The surface of this archaeal DUF2283 domain-containing protein poses a mixed chemical problem. The site is mostly β-strand, with carboxylates lying among aliphatic and aromatic side chains, so an antibody Fv has to cover nonpolar patches while accommodating the charges and backbone groups beside them. All structures and binding effects here are computed rather than measured, and they may be mistaken.

Target sequence: MKIEYDSDVDAAYIYLDESPQARAEKTIELNENIIVDFDKNGKLIGIEILSASKVLRDKSTLSTKAISA

Starting Fv: VH: QVQLQQSGAELVRPGTSVKVSCKASGYSFSFHGMEWIKQRPGQGLEWIGVIYPRRGNANYNEKFRVKATLTADKSSSTAYMQLSSLTSDDSAVYFCARGDGYYWGQGTLVTVSA VL: DIVMTQAAPSVPVTPGESVSISCRSSKSLVNMFGQEALFWFLQRPGQSPQVLIYRASKRFSGVPDRFSGSGSGTAFTLRISRVEAEDVGVYYCMQDVDTVDTFGSGTRLEIK

A model of the two together, with the target as the first chain:
């Protein structure tokens, strides 16, 4: 499971499927801060987290796993 | 504030191609799909498809699968739609919209004239 | 594709009165999380569409509370109370439950 963080806009992406072949078919907004991505087979491939520093319980996770984007 | 700024109006000849751009600002470009919508004069809205910049794939309304090609450039935060083999039926205003539907570009008029 | 039907092509209204705009879908718009994936947009003359309502009943930020959405499953209503002159335009419903988004044909609000 890979996490990317964009500090300029405070948004994180959690890759549940890291395959280069993974393709988004449908995106569903759960609420204003959480968006989930599905492939064509209905499998969850990623989670988009907006306002990540305010939504995620542990800010050290963002610092430890953040990659300069 | 989120902004979607589209390229300017196009006057083009039948049988040619055109590429419309949509530059995004105020959010992380790769965190949202970018949708394209067609509106002929005095008509309703037609969904063309969506480009997902993070994974680089596009999904299309089958009606437009041959007509339109959707791409994205993450480095410039810009989505593109290319329309090929233009006919008068392609004369319309084309909108980009963020995939959640909350933010729309100003529209780009494409006029196909013999 | 999910067919979105707005039976009324136009609705006349006297300023200050209330109006309702109907939308029906050919299939349920409930997604896998139990949300009604239905939007209402207003397109004022010469402008881009702007979102009013998402998830059938939630007002987008900055939208006045005189706009309200209701309905579930396949039948939806946008209600506009105390109609003002700036409410003139075409109102579209749209579904986002399917992989292909579809719009209703639009309902023009006309002030008499």
């Amino acid at each position: 499971m890979k996490i990317e963080y964009d500090s300029d806009v405070d948004a994180a992406y959690i890759y549940l499927d890291e395959s280069p072949q993974a393709r988004a078919e449908k995106t569903i907004e759960l609420n204003e801060n959480i968006i989930v991505d599905f492939d064509k087979n209905g499998k969850l491939i990623g989670i988009e987290i907006l306002s990540a520093s305010k939504v995620l319980r542990d800010k050290s996770t963002l610092s430890t796993k953040a990659i300069s984007a | 504030q989120v902004q979607l700024q589209q390229s300017g109006a196009e006057l083009v000849r039948p049988g040619t191609s055109v590429k419309v751009s949509c530059k995004a600002s105020g959010y992380s470009f790769s965190f949202h799909g970018m949708e394209w919508i067609k509106q002929r004069p005095g008509q309703g809205l037609e969904w063309i498809g969506v480009i997902y910049p993070r994974r680089g794939n596009a999904n299309y309304n089958e009606k437009f699968r041959v007509k339109a090609t959707l791409t994205a450039d993450k480095s410039s935060s810009t989505a593109y739609m290319q329309l090929s083999s233009l006919t008068s039926d392609d004369s319309a205003v084309y909108f980009c919209a963020r995939g959640d539907g909350y933010y729309w570009g100003q529209g780009t008029l494409v006029t196909v004239s013999a | 594709d999910i067919v979105m039907t707005q039976a009324a092509p136009s609705v006349p209204v006297t300023p200050g009165e209330s109006v309702s705009i109907s939308c029906r879908s050919s299939k349920s718009l409930v997604n896998m999380f139990g949300q009604e994936a239905l939007f209402w947009f207003l397109q004022r003359p010469g402008q881009s569409p702007q979102v009013l309502i998402y998830r059938a009943s939630k007002r987008f930020s900055g939208v006045p509370d005189r706009f309200s959405g209701s309905g579930s499953g396949t039948a939806f209503t946008l209600r506009i109370s105390r109609v003002e002159a700036e409410d003139v335009g075409v109102y579209y419903c749209m579904q986002d439950v399917d992989t292909v988004d579809t719009f209703g044909s639009g309902t023009r609000l006309e002030i008499k």

Numbering runs sequentially along each chain, not by an antibody convention. In the starting model, heavy-chain CDR-H1 lies over the target around Asp6 and Tyr13, CDR-H2 covers Tyr13, Tyr15 and Ala22 to Glu25, and the light-chain loops meet Glu25 to Leu30, Val36 and Phe38. Each mutant is made from, and compared with, the best design up to that point, which I call the working design.

## Mutant 1: heavy-chain Arg55→Thr

The predicted effect of heavy-chain Arg55→Thr on binding is strongly unfavorable. From CDR-H2, the arginine lies against the target's Tyr15, Ala22, Arg23 and Ile45, and hydrogen-bonds to Tyr13 and the backbone of Asp17 and Ile45. The mutant cannot be placed reliably on the target, so I have no new contacts to read. Threonine is probably too short to fill this space or reach those partners. We keep the starting design.

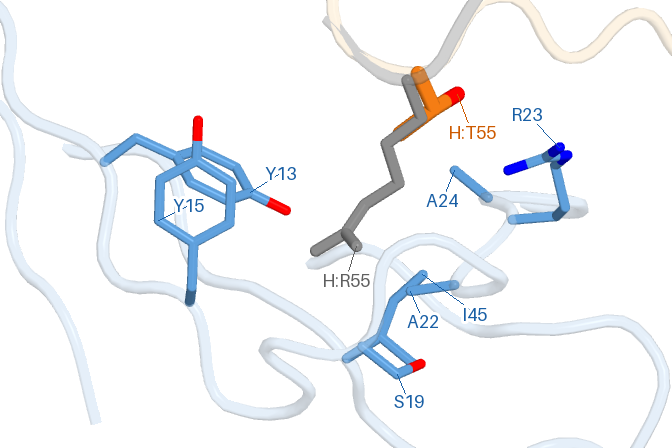
Heavy-chain Arg55→Thr near target Tyr13, Tyr15, Ala22, Arg23 and Ile45, with the old side chain gray, the new one orange and the target's residues blue. Dashes in these pictures mark polar contacts in a single prediction; a bond that most other predictions lack is treated as absent in the text.

## Mutant 2: heavy-chain Phe31→Trp

In the model, heavy-chain Phe31→Trp appears to leave the Fv worse at binding the target. This CDR-H1 phenylalanine rests on the target's Ala11, Ala12 and Tyr13, where the small alanine side chains let a ring come close to the strand. With tryptophan, no trustworthy pose emerges. My guess is that the indole is too bulky, though I cannot point to a clash. Phenylalanine stays.

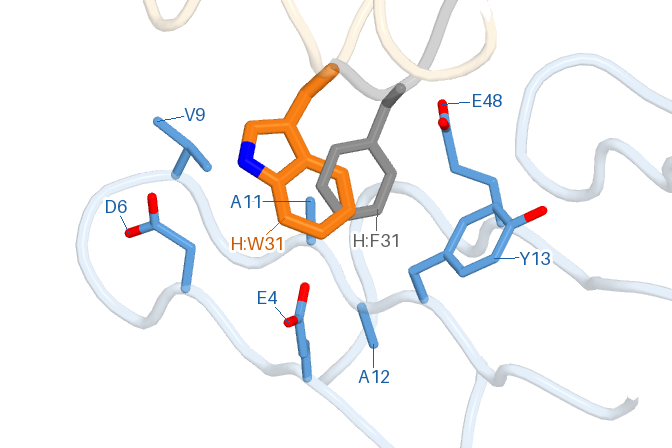
Heavy-chain Phe31→Trp, with target residues including Ala11, Ala12 and Tyr13.

## Mutant 3: light-chain Met32→Val

Predicted affinity after light-chain Met32→Val is essentially unchanged. The methionine, in CDR-L1, sits against the target's hydrophobic Ile28 and Phe38, which the shorter valine only grazes. Light-chain Phe33 covers the same residues, which may be why the looser fit costs so little. The mutation is not adopted.

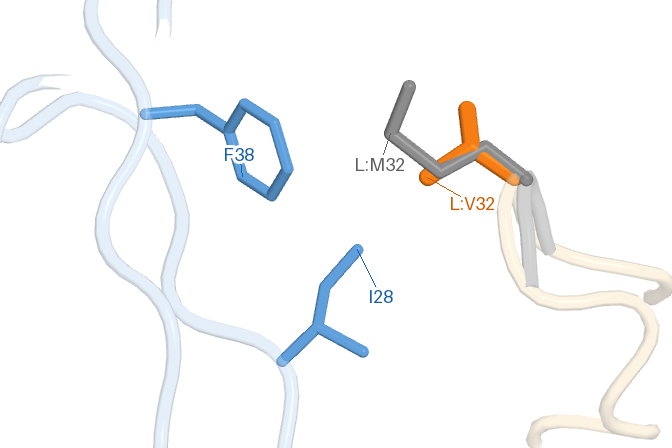
Light-chain Met32→Val beside target Ile28 and Phe38.

## Mutant 4: heavy-chain Arg55→Tyr

With heavy-chain Arg55→Tyr, recognition of the target is expected to improve. Tyrosine preserves the hydrogen bond to the target's Tyr13 and the contacts with Ala22, Arg23 and Ile45, and adds Ala24. It gives up target Tyr15 and the arginine's backbone hydrogen bonds, while heavy-chain Ser28 loses touch with target Val9.

A positive charge is evidently dispensable here. Taken with the threonine result, this suggests a need for a large side chain that covers nonpolar surface and carries a polar tip, and a ring may do that more economically than a flexible, charged arginine. This mutant becomes the working design.

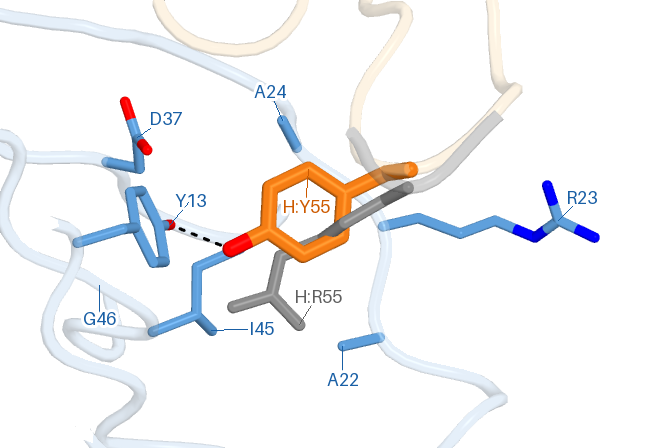
Heavy-chain Arg55→Tyr among target Tyr13, Ala22, Arg23, Ala24 and Ile45.

## Mutant 5: heavy-chain Tyr52→Phe

Heavy-chain Tyr52→Phe has no appreciable effect on computed binding. Either ring, projecting from CDR-H2, lies against the target's Ala24. Phenylalanine also touches target Glu25, to which heavy-chain Asn59 gains a hydrogen bond. The hydroxyl seems to contribute little in this background, but removing it gains nothing, so tyrosine remains.

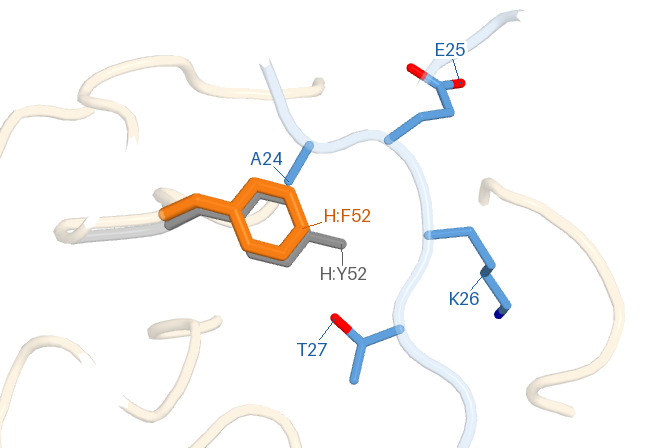
Heavy-chain Tyr52→Phe alongside target Ala24, Glu25, Lys26 and Thr27.

## Mutant 6: heavy-chain Gly33→Asn

As modelled, heavy-chain Gly33→Asn makes the Fv better at binding the target. The CDR-H1 glycine has no persistent contact, whereas the asparagine hydrogen-bonds to the target's Thr27, a natural partner for a small amide. Heavy-chain Phe31 also extends its contacts to target Glu4 and Asp6, and heavy-chain Arg54 loses its salt bridge to Glu4. The gain could come from the new bond, from a reseated loop, or from both. Asn33 joins Tyr55 in the working design.

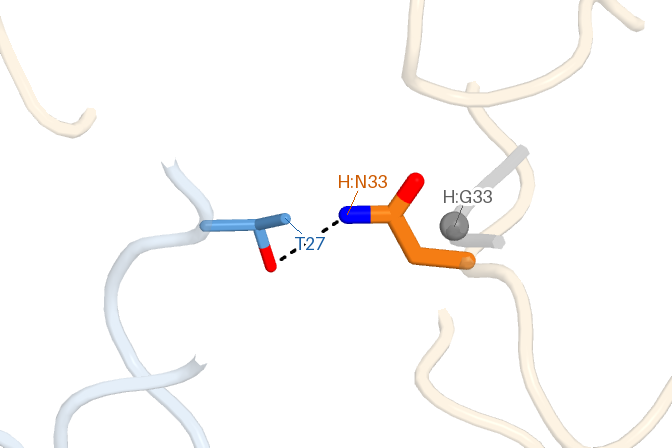
Heavy-chain Gly33→Asn next to target Thr27.

## Mutant 7: heavy-chain Gly26→Arg

Heavy-chain Gly26→Arg leaves expected affinity about where it was. Glycine and arginine alike only brush the target's Val9 from the start of CDR-H1. A cation might seem attractive against so many carboxylates, but this one finds no partner. We keep the glycine.

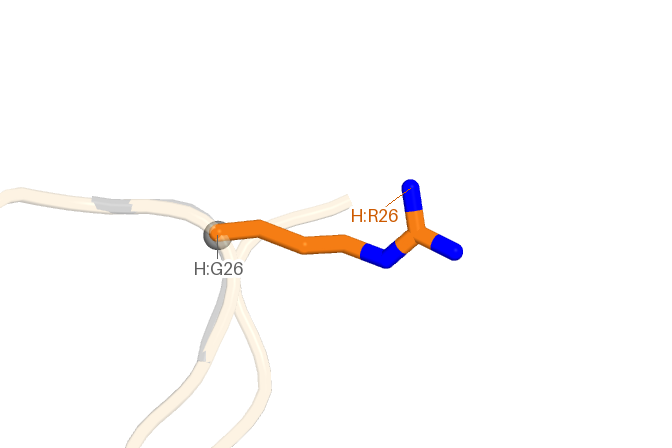
Heavy-chain Gly26→Arg, with no target residue near enough to be drawn.

## Mutant 8: heavy-chain Asp100→Tyr

If heavy-chain Asp100→Tyr is introduced, recognition is predicted to continue much as before. The CDR-H3 aspartate has no stable partner, while tyrosine lies against the target's Glu29 and hydrogen-bonds to the backbone of Thr27 and Glu29.

Elsewhere in the heavy chain, Ser28 regains target Val9, Tyr52 bonds to the Glu25 backbone, and Arg54 recovers its salt bridge to Glu4. However, heavy-chain Ser28 loses its packing against target Asp6, and heavy-chain Phe31 loses both Glu4 and Asp6. The gains and losses may simply cancel, and the mutation is set aside.

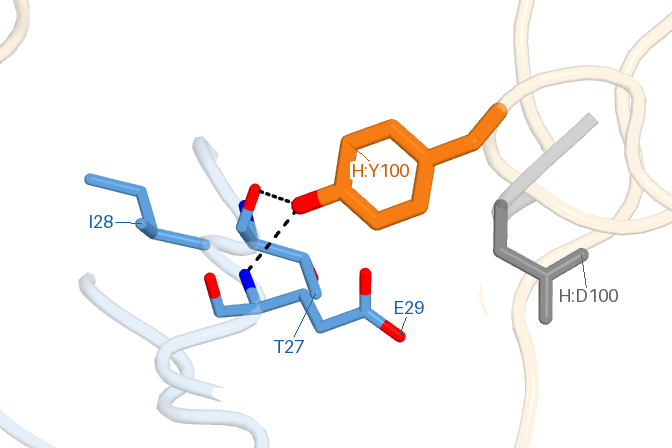
Heavy-chain Asp100→Tyr beside target Thr27, Ile28 and Glu29.

## Mutant 9: heavy-chain Tyr52→Gln

The computed effect of heavy-chain Tyr52→Gln on binding is very unfavorable. In the current working design, the tyrosine both touches the target's Ala24 and hydrogen-bonds to Thr27. Glutamine keeps the Ala24 contact and bonds to its backbone, but loses Thr27.

Heavy-chain Ser28, Phe31 and His32 lose packing against target Asp6, Glu4 and Glu48, respectively, and heavy-chain Asp100 sits close to the like charge of target Glu29. A restored salt bridge from heavy-chain Arg54 to target Glu4, and contact between heavy-chain Tyr55 and target Arg23, do not compensate. Since phenylalanine is tolerated, albeit in an earlier background, I suspect the ring matters most, perhaps as a brace for the loops. Tyrosine stays.

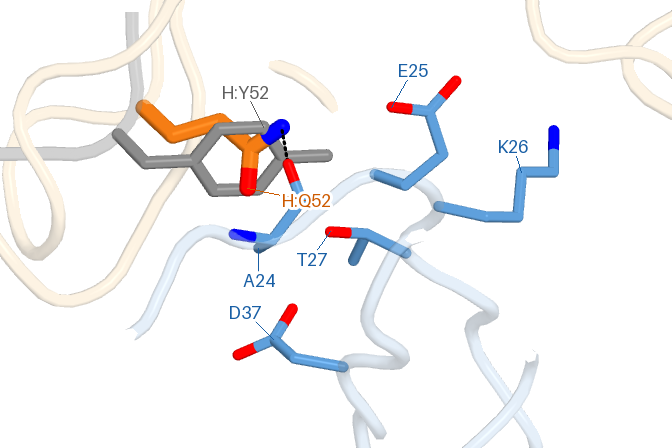
Heavy-chain Tyr52→Gln near target Ala24, Glu25, Lys26 and Thr27.

## Mutant 10: heavy-chain Tyr27→Met

In the model, heavy-chain Tyr27→Met leaves the Fv no better or worse at binding. Both side chains make only glancing contact with the target's Val9 from CDR-H1. Farther off, heavy-chain His32 picks up target Leu50 and light-chain Tyr54 picks up target Asn31 and Glu32, while heavy-chain Tyr102 and light-chain Gln35 lose their bonds to target Glu29. This looks like an even trade, and the working design stands.

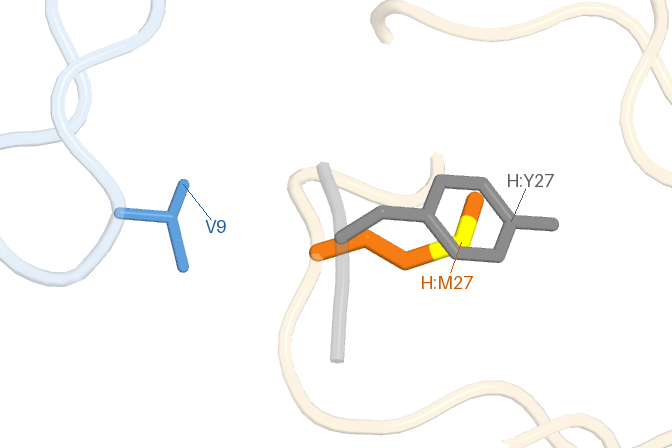
Heavy-chain Tyr27→Met near target Val9.

## Mutant 11: heavy-chain Phe31→Met

Predicted affinity after heavy-chain Phe31→Met is about the same. By now the phenylalanine spans the target's Glu4, Asp6, Ala11, Ala12, Tyr13 and Glu48. Methionine retains Ala11, Tyr13 and Glu48 and reaches Leu50.

Heavy-chain Ser28 trades target Asp6 for Val9, and heavy-chain His32 loses its hydrogen bond to target Glu48. Heavy-chain Tyr52 and Arg54 gain bonds to the target's Glu25 backbone and Glu4, respectively. A flexible hydrophobe can apparently stand in for the ring, but without an advantage it is not kept.

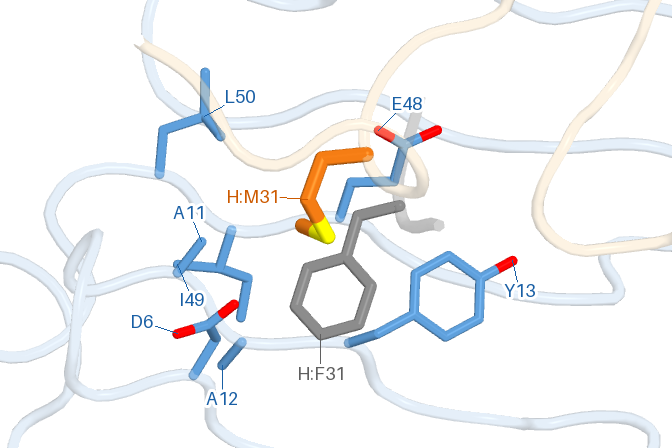
Heavy-chain Phe31→Met among target Ala11, Tyr13, Glu48 and Leu50.

## Mutant 12: heavy-chain Tyr102→His

With heavy-chain Tyr102→His, the model expects recognition to hold steady. The CDR-H3 tyrosine leans on the target's Glu29 and hydrogen-bonds to it, whereas the shorter histidine hardly reaches it. That bond may be worth little because water solvates a surface carboxylate well. We retain tyrosine.

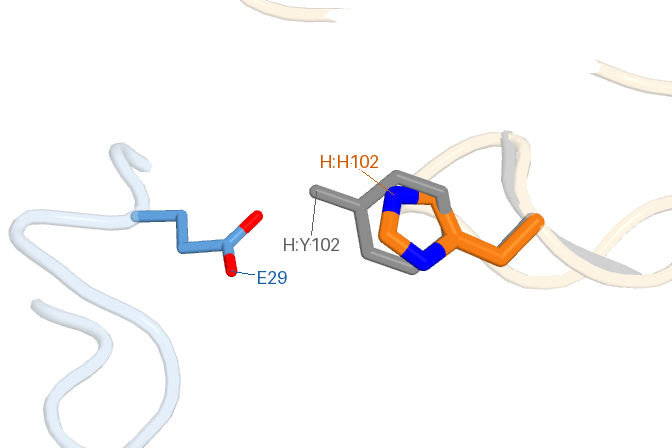
Heavy-chain Tyr102→His beside target Glu29.

## Mutant 13: heavy-chain Phe31→Leu

The predicted effect of heavy-chain Phe31→Leu on binding is negligible. Of the phenylalanine's broad footprint on the target, leucine keeps only Ala11 and Glu48. As with methionine, heavy-chain Ser28 exchanges target Asp6 for Val9, heavy-chain His32 loses its bond to target Glu48, and heavy-chain Tyr52 gains one to the target's Glu25 backbone. The position seems to forgive a smaller hydrophobe more readily than a larger one. Phenylalanine remains.

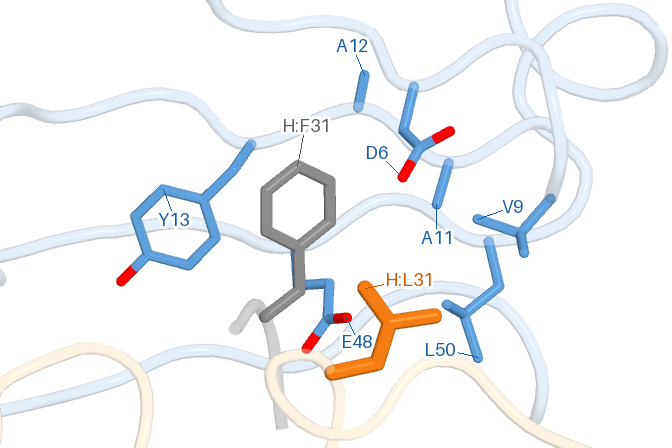
Heavy-chain Phe31→Leu, with target residues including Ala11, Tyr13 and Glu48.

## Mutant 14: heavy-chain Ser28→Asp

As modelled, heavy-chain Ser28→Asp leaves the Fv much worse at binding the target. The CDR-H1 serine touches and hydrogen-bonds to the target's Asp6, and the aspartate mutant yields no dependable pose. The methionine and leucine mutants at heavy-chain position 31 lose this bond without apparent cost, so its loss alone is a poor explanation. Repulsion between neighboring carboxylates is likelier. We keep the serine.

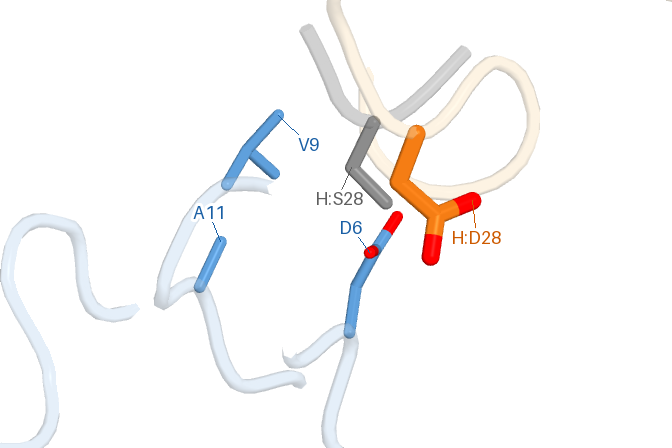
Heavy-chain Ser28→Asp, laid onto the earlier design's pose, near target Asp6, Val9 and Ala11.

## Mutant 15: heavy-chain His32→Gly

Computed affinity improves after heavy-chain His32→Gly. The CDR-H1 histidine lies against the target's Glu48 and hydrogen-bonds to it, while glycine scarcely makes contact. The contacts do not explain the gain. Glycine might relieve crowding or let the loop relax, but that is conjecture. Gly32 is carried into the working design.

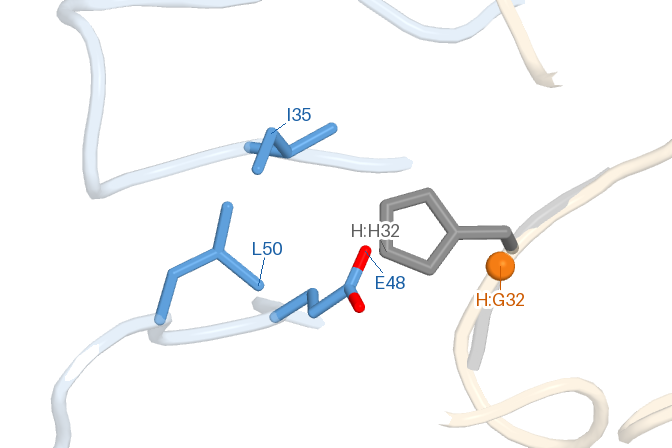
Heavy-chain His32→Gly near target Ile35, Glu48 and Leu50.

## Mutant 16: light-chain Met32→Ile

With light-chain Met32→Ile, recognition is predicted to remain essentially unaltered. Isoleucine sits against the target's Ile28 and Phe38 just as methionine does. Together with the valine result, this suggests that the patch is indifferent to the exact shape of the aliphatic side chain. Methionine stays.

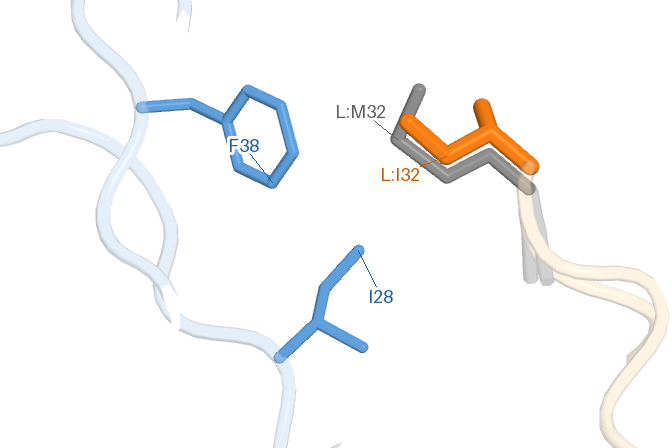
Light-chain Met32→Ile beside target Ile28 and Phe38.

## The resulting design

The best design overall carries heavy-chain His32→Gly, Gly33→Asn and Arg55→Tyr, with the light chain unchanged.

Final Fv: VH: QVQLQQSGAELVRPGTSVKVSCKASGYSFSFGNMEWIKQRPGQGLEWIGVIYPRYGNANYNEKFRVKATLTADKSSSTAYMQLSSLTSDDSAVYFCARGDGYYWGQGTLVTVSA VL: DIVMTQAAPSVPVTPGESVSISCRSSKSLVNMFGQEALFWFLQRPGQSPQVLIYRASKRFSGVPDRFSGSGSGTAFTLRISRVEAEDVGVYYCMQDVDTVDTFGSGTRLEIK

It is predicted to bind far better than the starting design, although confidence in its interface is only moderate. Heavy-chain Tyr55 now also reaches target Tyr15 and bonds to the Ile45 backbone, and heavy-chain Arg54 pairs with target Asp37. The bond from heavy-chain Asn33 to target Thr27 no longer appears, so I would not credit that mutation's benefit to the bond alone.

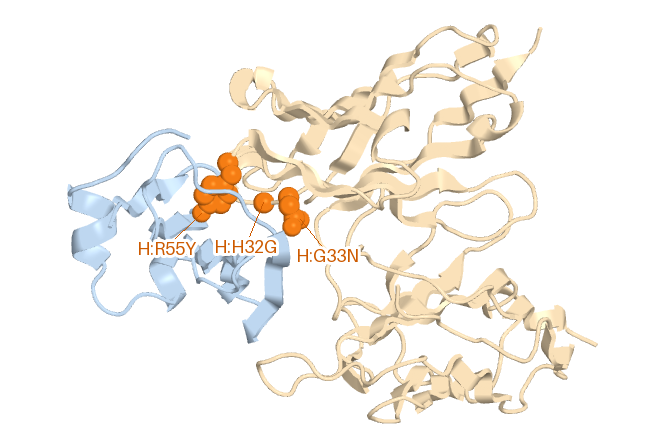
The whole final complex, with the target pale blue, the binder pale orange and the side chains that differ from the start as orange spheres.

## What this target wants

The predictions favor an interface carried by heavy-chain CDR-H1 and CDR-H2. In CDR-H2, they prefer a large side chain with a polar tip at position 55, tyrosine above arginine, against the target's Tyr13, Ala22, Ala24 and Ile45, and an aromatic ring at position 52 over Ala24. In CDR-H1, they favor neutral serine at 28 beside target Asp6, a medium-sized hydrophobe at 31 over target Ala11, glycine at 32 and asparagine at 33.

Light-chain position 32 accepts methionine, valine or isoleucine. Light-chain Phe33 on the target's hydrophobic patch, light-chain Asp96 on target Lys26, and the bonds from heavy-chain Asn57 and Asn59 to the target backbone appear in both the starting and final models, though no mutant tests them. The substitutions at heavy-chain positions 26, 27, 100 and 102 make little predicted difference.

In the heavy chain, the predictions argue against a short side chain such as threonine at 55, replacing the ring at 52 with glutamine, enlarging 31 to tryptophan, and placing a carboxylate at 28 next to the target's Asp6.